# Mutating a nanobody against TES1_1155

A glutamine sits in a loop of TES1_1155, an archaeal DNA-binding protein, offering an amide that can both donate and accept hydrogen bonds. Charged residues follow it, and the neighboring helices mix hydrophobic and long polar side chains. This is the surface our nanobody faces. All structures and binding effects here are computed, not measured.

Target sequence: MAEDIEEIRKRKLMELQRRLAEQQKAEEEAARQQAELEAQIQAILRRILTPEARERLARVKLVRPELAQQVELILVQLYQTGQIREKIDDMKLKKILAQIDARTRREFRIKW

Starting nanobody: EVQLVESGGGLVQAGGSLRLSCVASGISLDDNWTAWYRQPPGNERDWVATILLGIEFYADSVKGRFTVSRDNAKNTLYLQMNSLEPEDTATYYCWDGSHSIWGQGTLVTVSS

The predicted pose of the binder on its target:
């Protein structure tokens, strides 16, 4: 009977350790898939943005990651639909950022 | 029911101008991702111009000669084509990216 309590305690500890390992494995796989997606996005951006535009987007991503992500999605979609034939320069990227930023700020004000 | 209907095509002499219209019903073109494509006789459909968030993109072959615009009050996308060349002969299609729909096309023939 004393054996039952200690054995139950050991089984519960092993079960917890197993669940933590499974969770860690799932987290590692999700992180790998996200890194692969990000690498694909960055490869497209290198093809369609001038170096100056890429630097600007990288700076925006540090301060406003949600804004940068919206811009990256739009640019990838334009590339995938064949609607970009020449690289987007810094001037045009600034316009895209400004347009999306303006919509984000309008939505923020409306929630007030 | 969502529809895009192009109009304004026809026969024009080289060097001439023509304005195409694309009237949308069942959707609003306001802030939509919309574009013009063209299919020359015997060739694949090729991208011409895009409006996205008020920002205009053009294929190199039409840059400086064609202008895309939108009239939100009429729910209409326009393509102003100037300095037309025989190579511009094609069926022109309106495309909406939000719903992935095409119009039926309007034929433009540019004679030498």
């Amino acid at each position: 009977m004393a054996e039952d309590i200690e054995e139950i305690r050991k089984r519960k500890l092993m079960e917890l350790q197993r669940r933590l390992a499974e969770q860690q494995k799932a987290e590692e796989e999700a992180a790998r898939q996200q890194a692969e997606l990000e690498a694909q996005i960055q490869a497209i951006l290198r093809r369609i943005l001038t170096p100056e535009a890429r630097e600007r987007l990288a700076r925006v991503k540090l301060v406003r990651p949600e804004l940068a992500q919206q811009v990256e999605l739009i640019l990838v979609q334009l590339y995938q639909t064949g609607q970009i034939r020449e690289k987007i320069d810094d001037m045009k990227l600034k316009k895209i950022l400004a347009q999306i930023d303006a919509r984000t700020r309008r939505e923020f004000r409306i929630k007030w | 029911e969502v529809q895009l209907v192009e109009s304004g095509g026809g026969l024009v002499q080289a060097g001439g101008s023509l304005r195409l219209s694309c009237v949308a019903s069942g959707i609003s073109l306001d802030d939509n991702w919309t574009a013009w494509y063209r299919q020359p006789p015997g060739n694949e459909r090729d991208w011409v111009a895009t409006i996205l968030l008020g920002i205009e993109f053009y294929a190199d072959s039409v840059k400086g000669r064609f202008t895309v615009s939108r009239d939100n009050a009429k729910n209409t996308l326009y393509l102003q084509m100037n300095s037309l060349e025989p190579e511009d002969t094609a069926t022109y299609y309106c495309w909406d990216g939000s719903h992935s729909i095409w119009g039926q096309g309007t034929l433009v023939t540019v004679s030498s």

Numbering is sequential along each chain, rather than by an antibody scheme. That glutamine is target Gln83, which initially hydrogen-bonds with binder Trp33, Tyr37 and Thr50. The nanobody's first two binding loops, CDR1 and CDR2, reach the helices, while its framework meets target Arg85 and Glu86. Every mutation is in the binder, and each mutant is compared with the parent, the best design so far.

## p.Thr50Val

Thr50, in CDR2, hydrogen-bonds to target Gln83 and rests against it. Bearing p.Thr50Val, the binder is predicted to bind far less strongly, so the parent stays. The mutant cannot be placed reliably on the target. Valine has nearly threonine's shape but no hydroxyl, which suggests that the hydrogen bond matters.

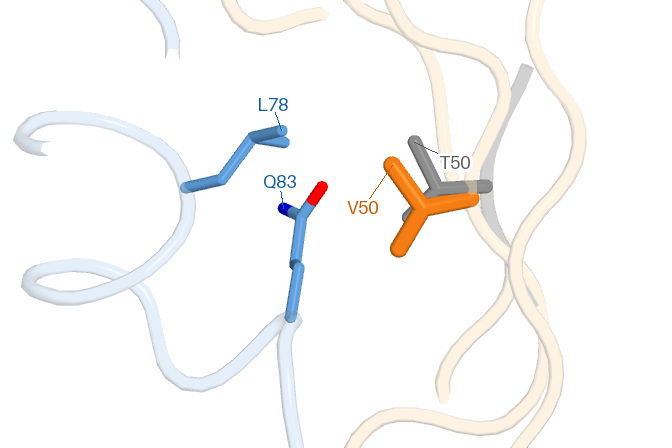
p.Thr50Val laid onto the parent's pose near Leu78 and Gln83, with the old side chain gray, the new one orange and target residues blue. Only one of the repeated predictions is pictured each time, with dashes for its possible hydrogen bonds; some don't hold up in repeat predictions, and the text doesn't count them.

## p.Phe57Arg

Phe57, also in CDR2, lies against target Leu78 and Lys92. The p.Phe57Arg variant is expected to lose much of its affinity and is dropped. No dependable pose emerges. Arginine probably replaces the ring's hydrophobic surface poorly, and it brings positive charge near a lysine.

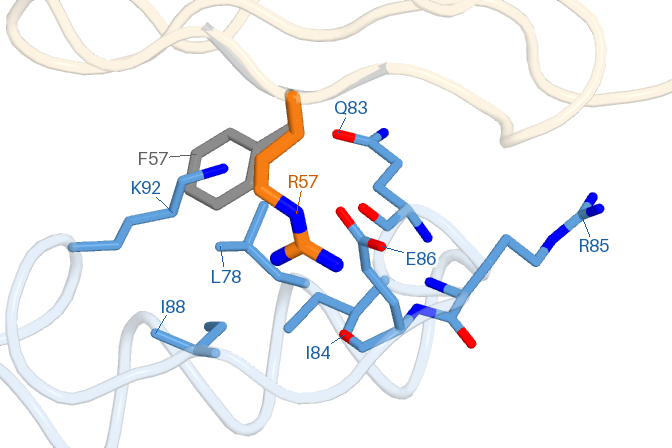
p.Phe57Arg laid onto the parent's pose near target Leu78, Gln83, Arg85, Ile88 and Lys92.

## p.Asp31Leu

Asp31, in CDR1, forms a salt bridge with target Arg103. With p.Asp31Leu, predicted binding holds steady, and the parent is retained. Leu31 finds no lasting partner, while binder Leu52 gains contact with target Ile74. The salt bridge may be worth little, as is common where water competes for the charges.

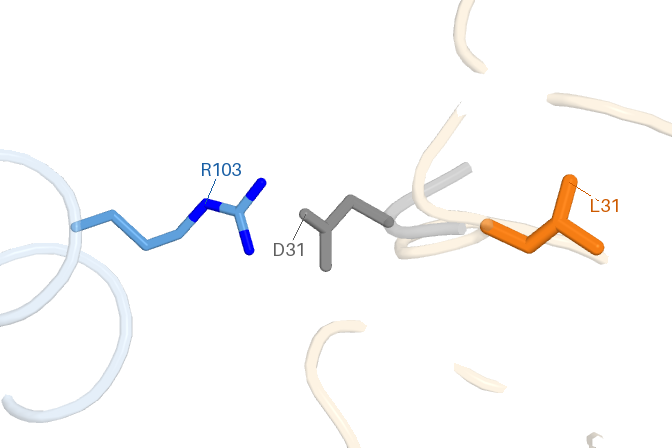
p.Asp31Leu beside target Arg103.

## p.Asp31Ile

Isoleucine now replaces the same Arg103-pairing aspartate. The computed call on p.Asp31Ile is neutral, leaving the parent in place. Ile31 likewise has no steady target contact, and binder Leu52 again reaches target Ile74. The branching of the side chain seems unimportant here.

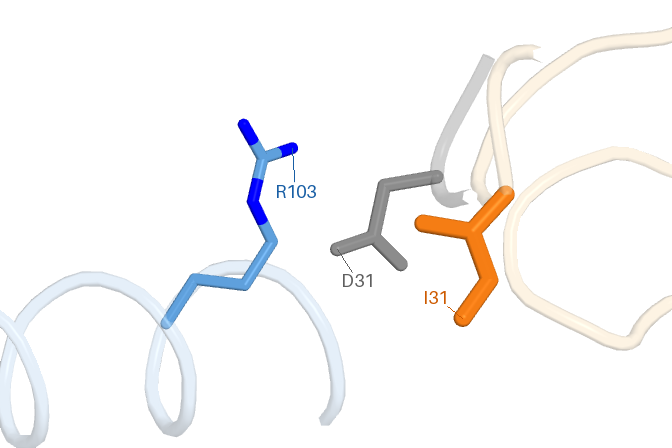
p.Asp31Ile beside target Arg103.

## p.Ala35Ser

Ala35, in CDR1, only grazes target Gln83. In our screen, p.Ala35Ser is predicted to strengthen binding, and this mutant becomes the parent.

Ser35 still just brushes Gln83, but binder Gly54 gains a backbone hydrogen bond to target Lys95. Binder Tyr37 loses its bond to the target Thr81 backbone, and binder Thr50 and Phe57 stop packing against target Gln83 and Lys92, respectively. These exchanges do not clearly explain the gain.

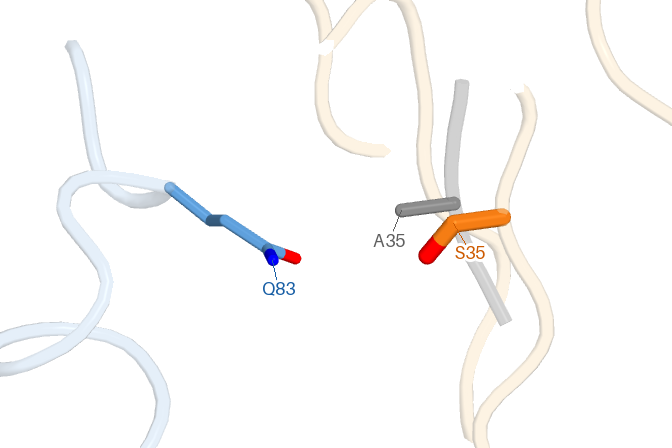
p.Ala35Ser beside target Gln83.

## p.Leu53Gly

Leu53, in CDR2, presses against target Gln99 and Ile100, and its backbone hydrogen-bonds to Gln99. Bearing p.Leu53Gly, the binder is predicted to bind more strongly, so the mutation joins Ser35 in the parent.

Gly53 only skims target Lys95, Ile96 and Gln99. Binder Trp33 trades target Gln83 for Ile74, while binder Leu52 leaves target Leu78 for Ile74 and Ile96. Removing the side chain may let these neighbors settle better onto the hydrophobic helix surfaces.

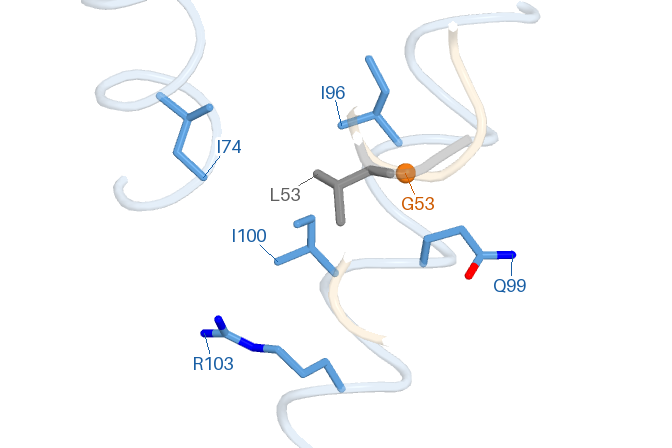
p.Leu53Gly among target Ile74, Ile96, Gln99, Ile100 and Arg103.

## p.Trp33Leu

Trp33, in CDR1, now covers target Ile74, Gln77 and Leu78. The p.Trp33Leu variant is predicted to lose affinity sharply and is set aside. Leu33 keeps only Leu78, and a salt bridge between binder Asp60 and target Arg85 disappears. Leucine is probably too small to span the patch.

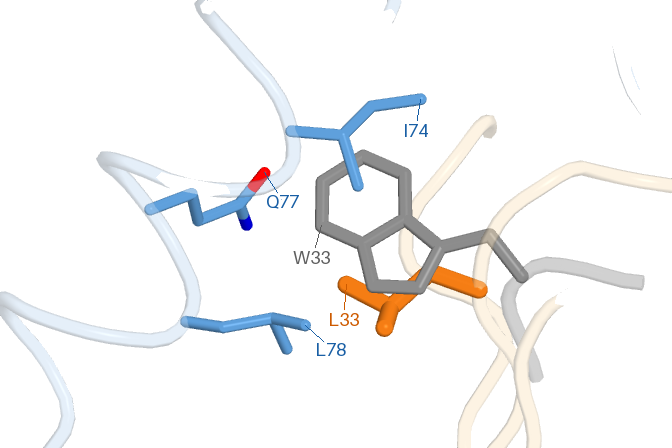
p.Trp33Leu facing target Ile74, Gln77 and Leu78.

## p.Trp33Ile

Isoleucine replaces the same tryptophan over target Ile74, Gln77 and Leu78. With p.Trp33Ile, modelled binding weakens greatly, so Trp33 stays.

Ile33 reaches only Ile74, which binder Leu52 no longer contacts. A new salt bridge (binder Asp31 to target Arg106) and backbone hydrogen bond (binder Gly53 to target Gln99) do not compensate. Both replacements suggest that the ring's breadth matters beyond hydrophobicity alone.

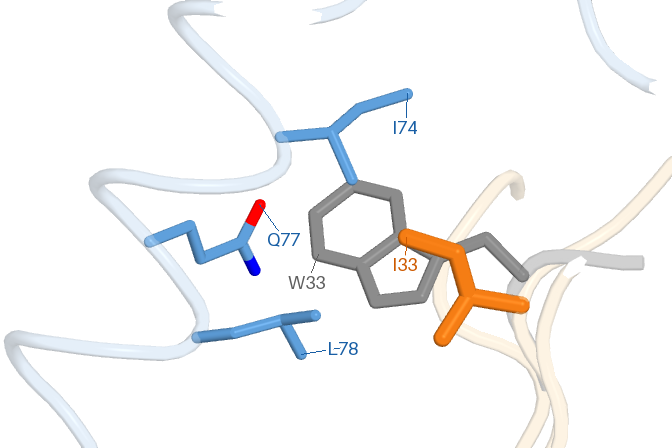
p.Trp33Ile facing target Ile74, Gln77 and Leu78.

## p.Ile55Pro

Ile55, in CDR2, nestles against target Lys92, Lys95 and Ile96. The computed verdict on p.Ile55Pro is unfavorable, and the parent stands. Pro55 keeps those partners, but binder Phe57 loses target Leu78. Proline's constrained backbone may reshape the loop enough to displace that ring.

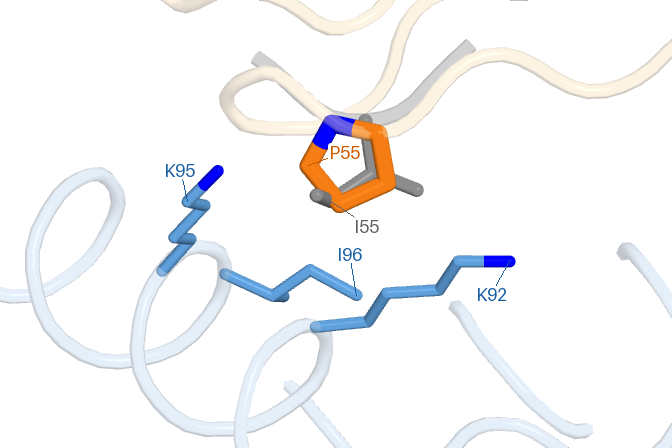
p.Ile55Pro against target Lys92, Lys95 and Ile96.

## p.Gly54Ala

Gly54, in CDR2, makes only glancing contact with target Lys95. Our screen predicts that p.Gly54Ala weakens binding severely, so it is not kept. Ala54 brushes target Gln99 instead, too small a change to explain the loss. The loop may need a backbone conformation that favors glycine.

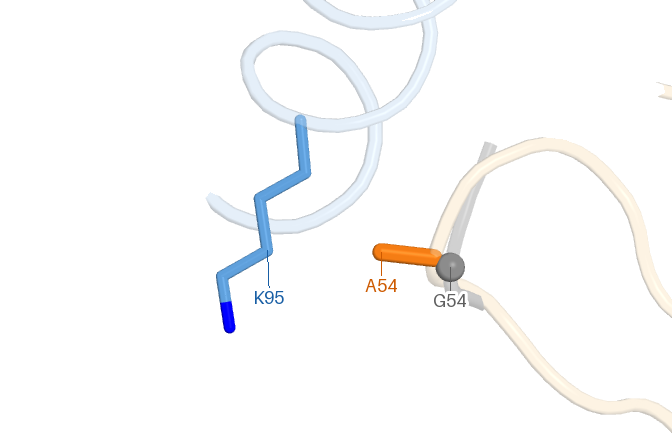
p.Gly54Ala near target Lys95.

## p.Asp30Trp

Asp30, in CDR1, lightly touches target Arg106. Bearing p.Asp30Trp, the binder is predicted to bind with about the same strength, and the parent remains. Trp30 leans on target Ala102, but this contact at the rim of the site apparently adds little.

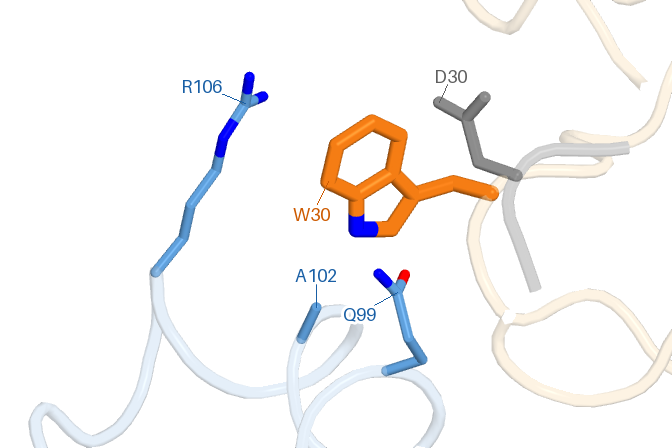
p.Asp30Trp near target Gln99, Ala102 and Arg106.

## p.Gly53Thr

Gly53 sits in loose contact with target Lys95, Ile96 and Gln99. The p.Gly53Thr variant is expected to suffer a large loss of affinity, so glycine stays.

Thr53 packs against Ile96 and Gln99 and forms a backbone hydrogen bond with Lys95. However, binder Ile55 loses target Lys95, and binder Phe57 loses target Ile88. As with leucine, a side chain here seems to gain local contacts at its neighbors' expense.

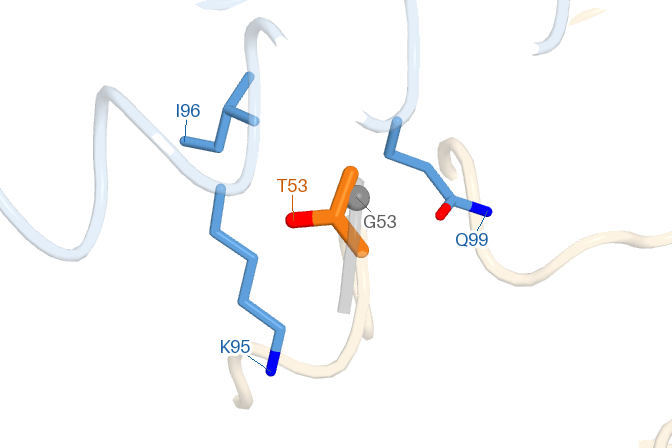
p.Gly53Thr beside target Lys95, Ile96 and Gln99.

## p.Thr50Glu

In the current parent, Thr50 still hydrogen-bonds to target Gln83. With p.Thr50Glu, predicted binding weakens drastically, and the mutant is dropped. Its position on the target is uncertain. Glutamate can accept hydrogen bonds but is longer and charged. Together with valine, it suggests a need for a small, neutral, polar side chain.

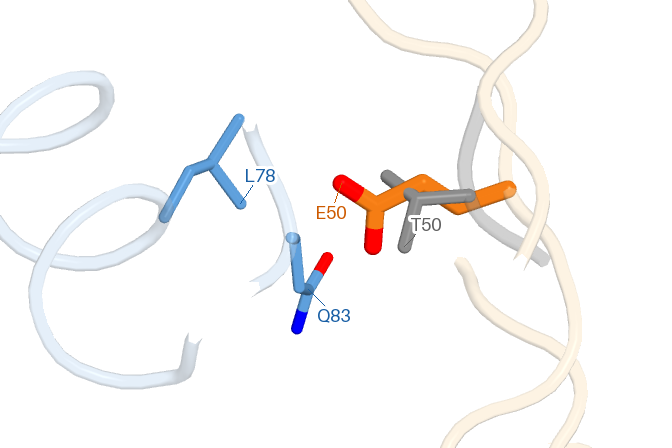
p.Thr50Glu laid onto the parent's pose near target Leu78 and Gln83.

## p.Gly54Asn

Asparagine replaces the glycine that skims target Lys95. The computed assessment of p.Gly54Asn is strongly unfavorable, leaving the parent unchanged. Like alanine, Asn54 merely grazes target Gln99. Since both a nonpolar and a polar replacement fare badly, crowding or loop geometry is the likelier cause.

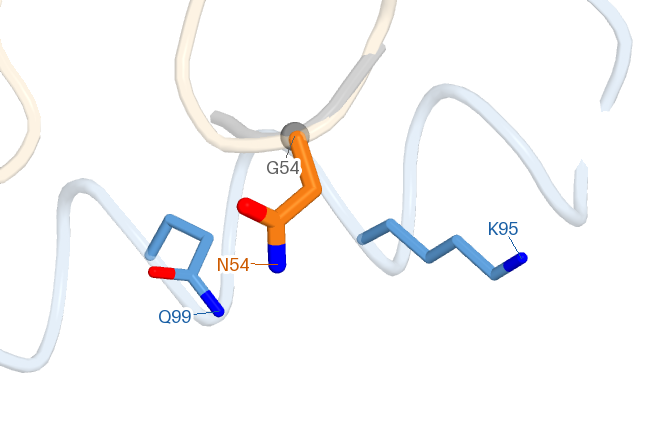
p.Gly54Asn near target Lys95 and Gln99.

## p.Asp30Pro

Proline replaces Asp30, with its faint contact to target Arg106. In our screen, p.Asp30Pro is predicted to leave binding essentially unchanged and is not adopted. Pro30 just brushes target Arg103. Tolerance of both tryptophan and proline suggests that little depends on this side chain.

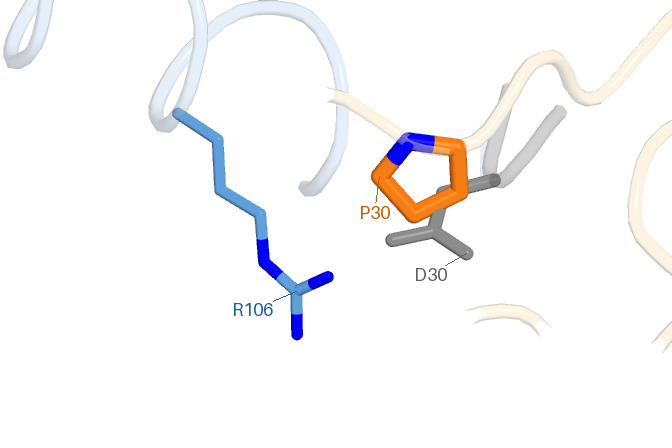
p.Asp30Pro near target Arg106.

## p.Asp31Phe

In this parent, Asp31 both rests against target Arg103 and forms a salt bridge with it. Bearing p.Asp31Phe, the binder is predicted to bind more strongly and becomes the new parent.

Phe31 has no lasting target contact. Instead, binder Asn32 gains a hydrogen bond to the backbone of target Gln99, and framework Arg70 of the binder also bonds to Gln99. The benefit therefore looks indirect, perhaps through a shift in CDR1. Leucine and isoleucine were tested in an earlier parent, so their neutral results do not establish that a ring is needed.

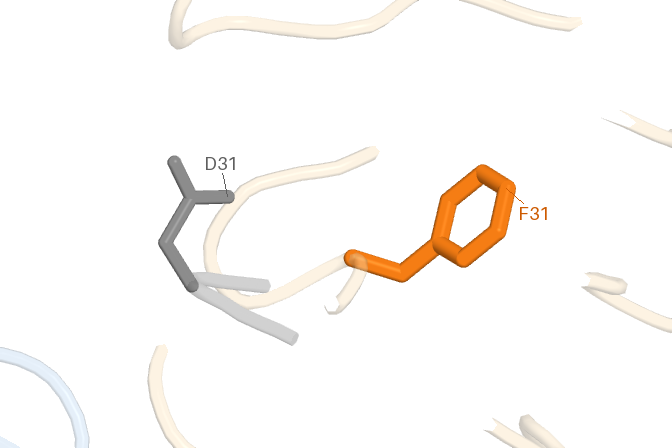
p.Asp31Phe with the previous binder laid onto the new pose, and no target residue close enough to draw.

## p.Asn32Tyr

Asn32, in CDR1, hydrogen-bonds to the target Gln99 backbone and lies against Arg103. The p.Asn32Tyr variant is expected to keep about the parent's affinity and is not carried forward. Tyr32 packs against target Ile100 and Arg103, while the Gln99 bond is gone and binder Ser98 loses its bond to Arg103. Added packing may offset the lost hydrogen bonds.

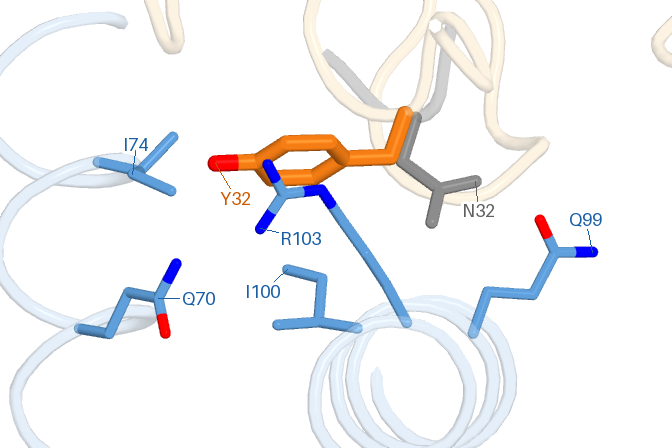
p.Asn32Tyr among target Gln70, Ile74, Gln99, Ile100 and Arg103.

## p.Asn32Phe

Phenylalanine replaces the same asparagine beside target Gln99 and Arg103. With p.Asn32Phe, modelled binding holds steady, so Asn32 stays. Phe32 covers target Gln99, Ile100 and Arg103, and binder Gly53 gains a backbone hydrogen bond to Gln99. Polar bonding and aromatic packing seem to serve about equally here.

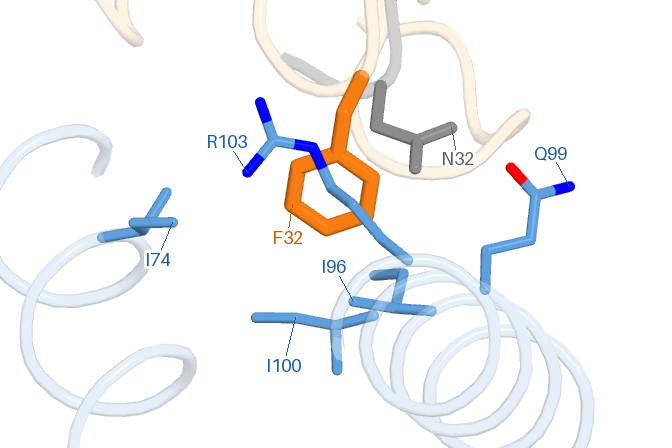
p.Asn32Phe among target Ile74, Ile96, Gln99, Ile100 and Arg103.

## The best design

The best design carries p.Asp31Phe/p.Ala35Ser/p.Leu53Gly. It is predicted to bind far better than the starting nanobody, with a confidently modelled interface. None of the three new residues makes substantial target contact, so they probably act through their neighbors.

Final nanobody: EVQLVESGGGLVQAGGSLRLSCVASGISLDFNWTSWYRQPPGNERDWVATILGGIEFYADSVKGRFTVSRDNAKNTLYLQMNSLEPEDTATYYCWDGSHSIWGQGTLVTVSS

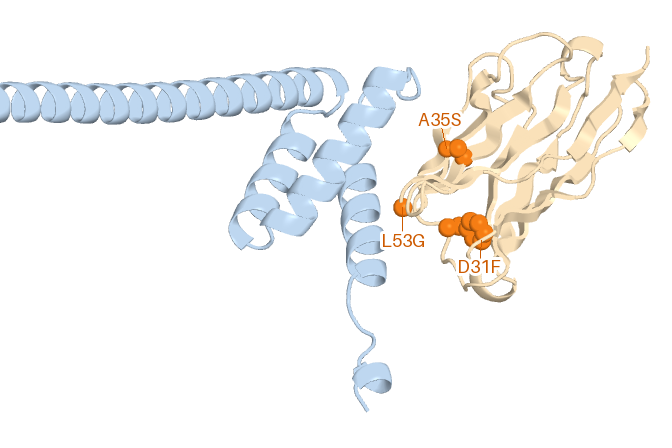
The final complex, with the target pale blue, the binder pale orange and side chains that differ from the start as orange spheres.

## What this target wants from a binder

At target Gln83, the predictions favor a small hydroxyl-bearing partner, binder Thr50, supported by hydrogen bonds from Tyr37 and Trp47. Serine is preferred to alanine at nearby position 35.

On the helices they favor broad hydrophobic coverage: binder Trp33 over target Ile74 and Gln77, Phe57 over Leu78 and Ile88, and Ile55 against Lys92, Lys95 and Ile96. Glycines at binder positions 53 and 54 appear to let CDR2 fit closely.

Other contacts come from binder positions that were never mutated, so their value is untested. Leu52 packs against target Ile74 and Ile96, Asp60 and Lys63 pair with target Arg85 and Glu86, and Arg70 and CDR3's Ser98 hydrogen-bond to target Gln99 and Arg103.

CDR1 is more permissive at positions 30 and 32, and at 31 the predictions favor phenylalanine over the salt-bridging aspartate. They argue against shrinking Trp33, putting valine or glutamate at 50, adding side chains at 53 or 54, and placing proline at 55 or arginine at 57.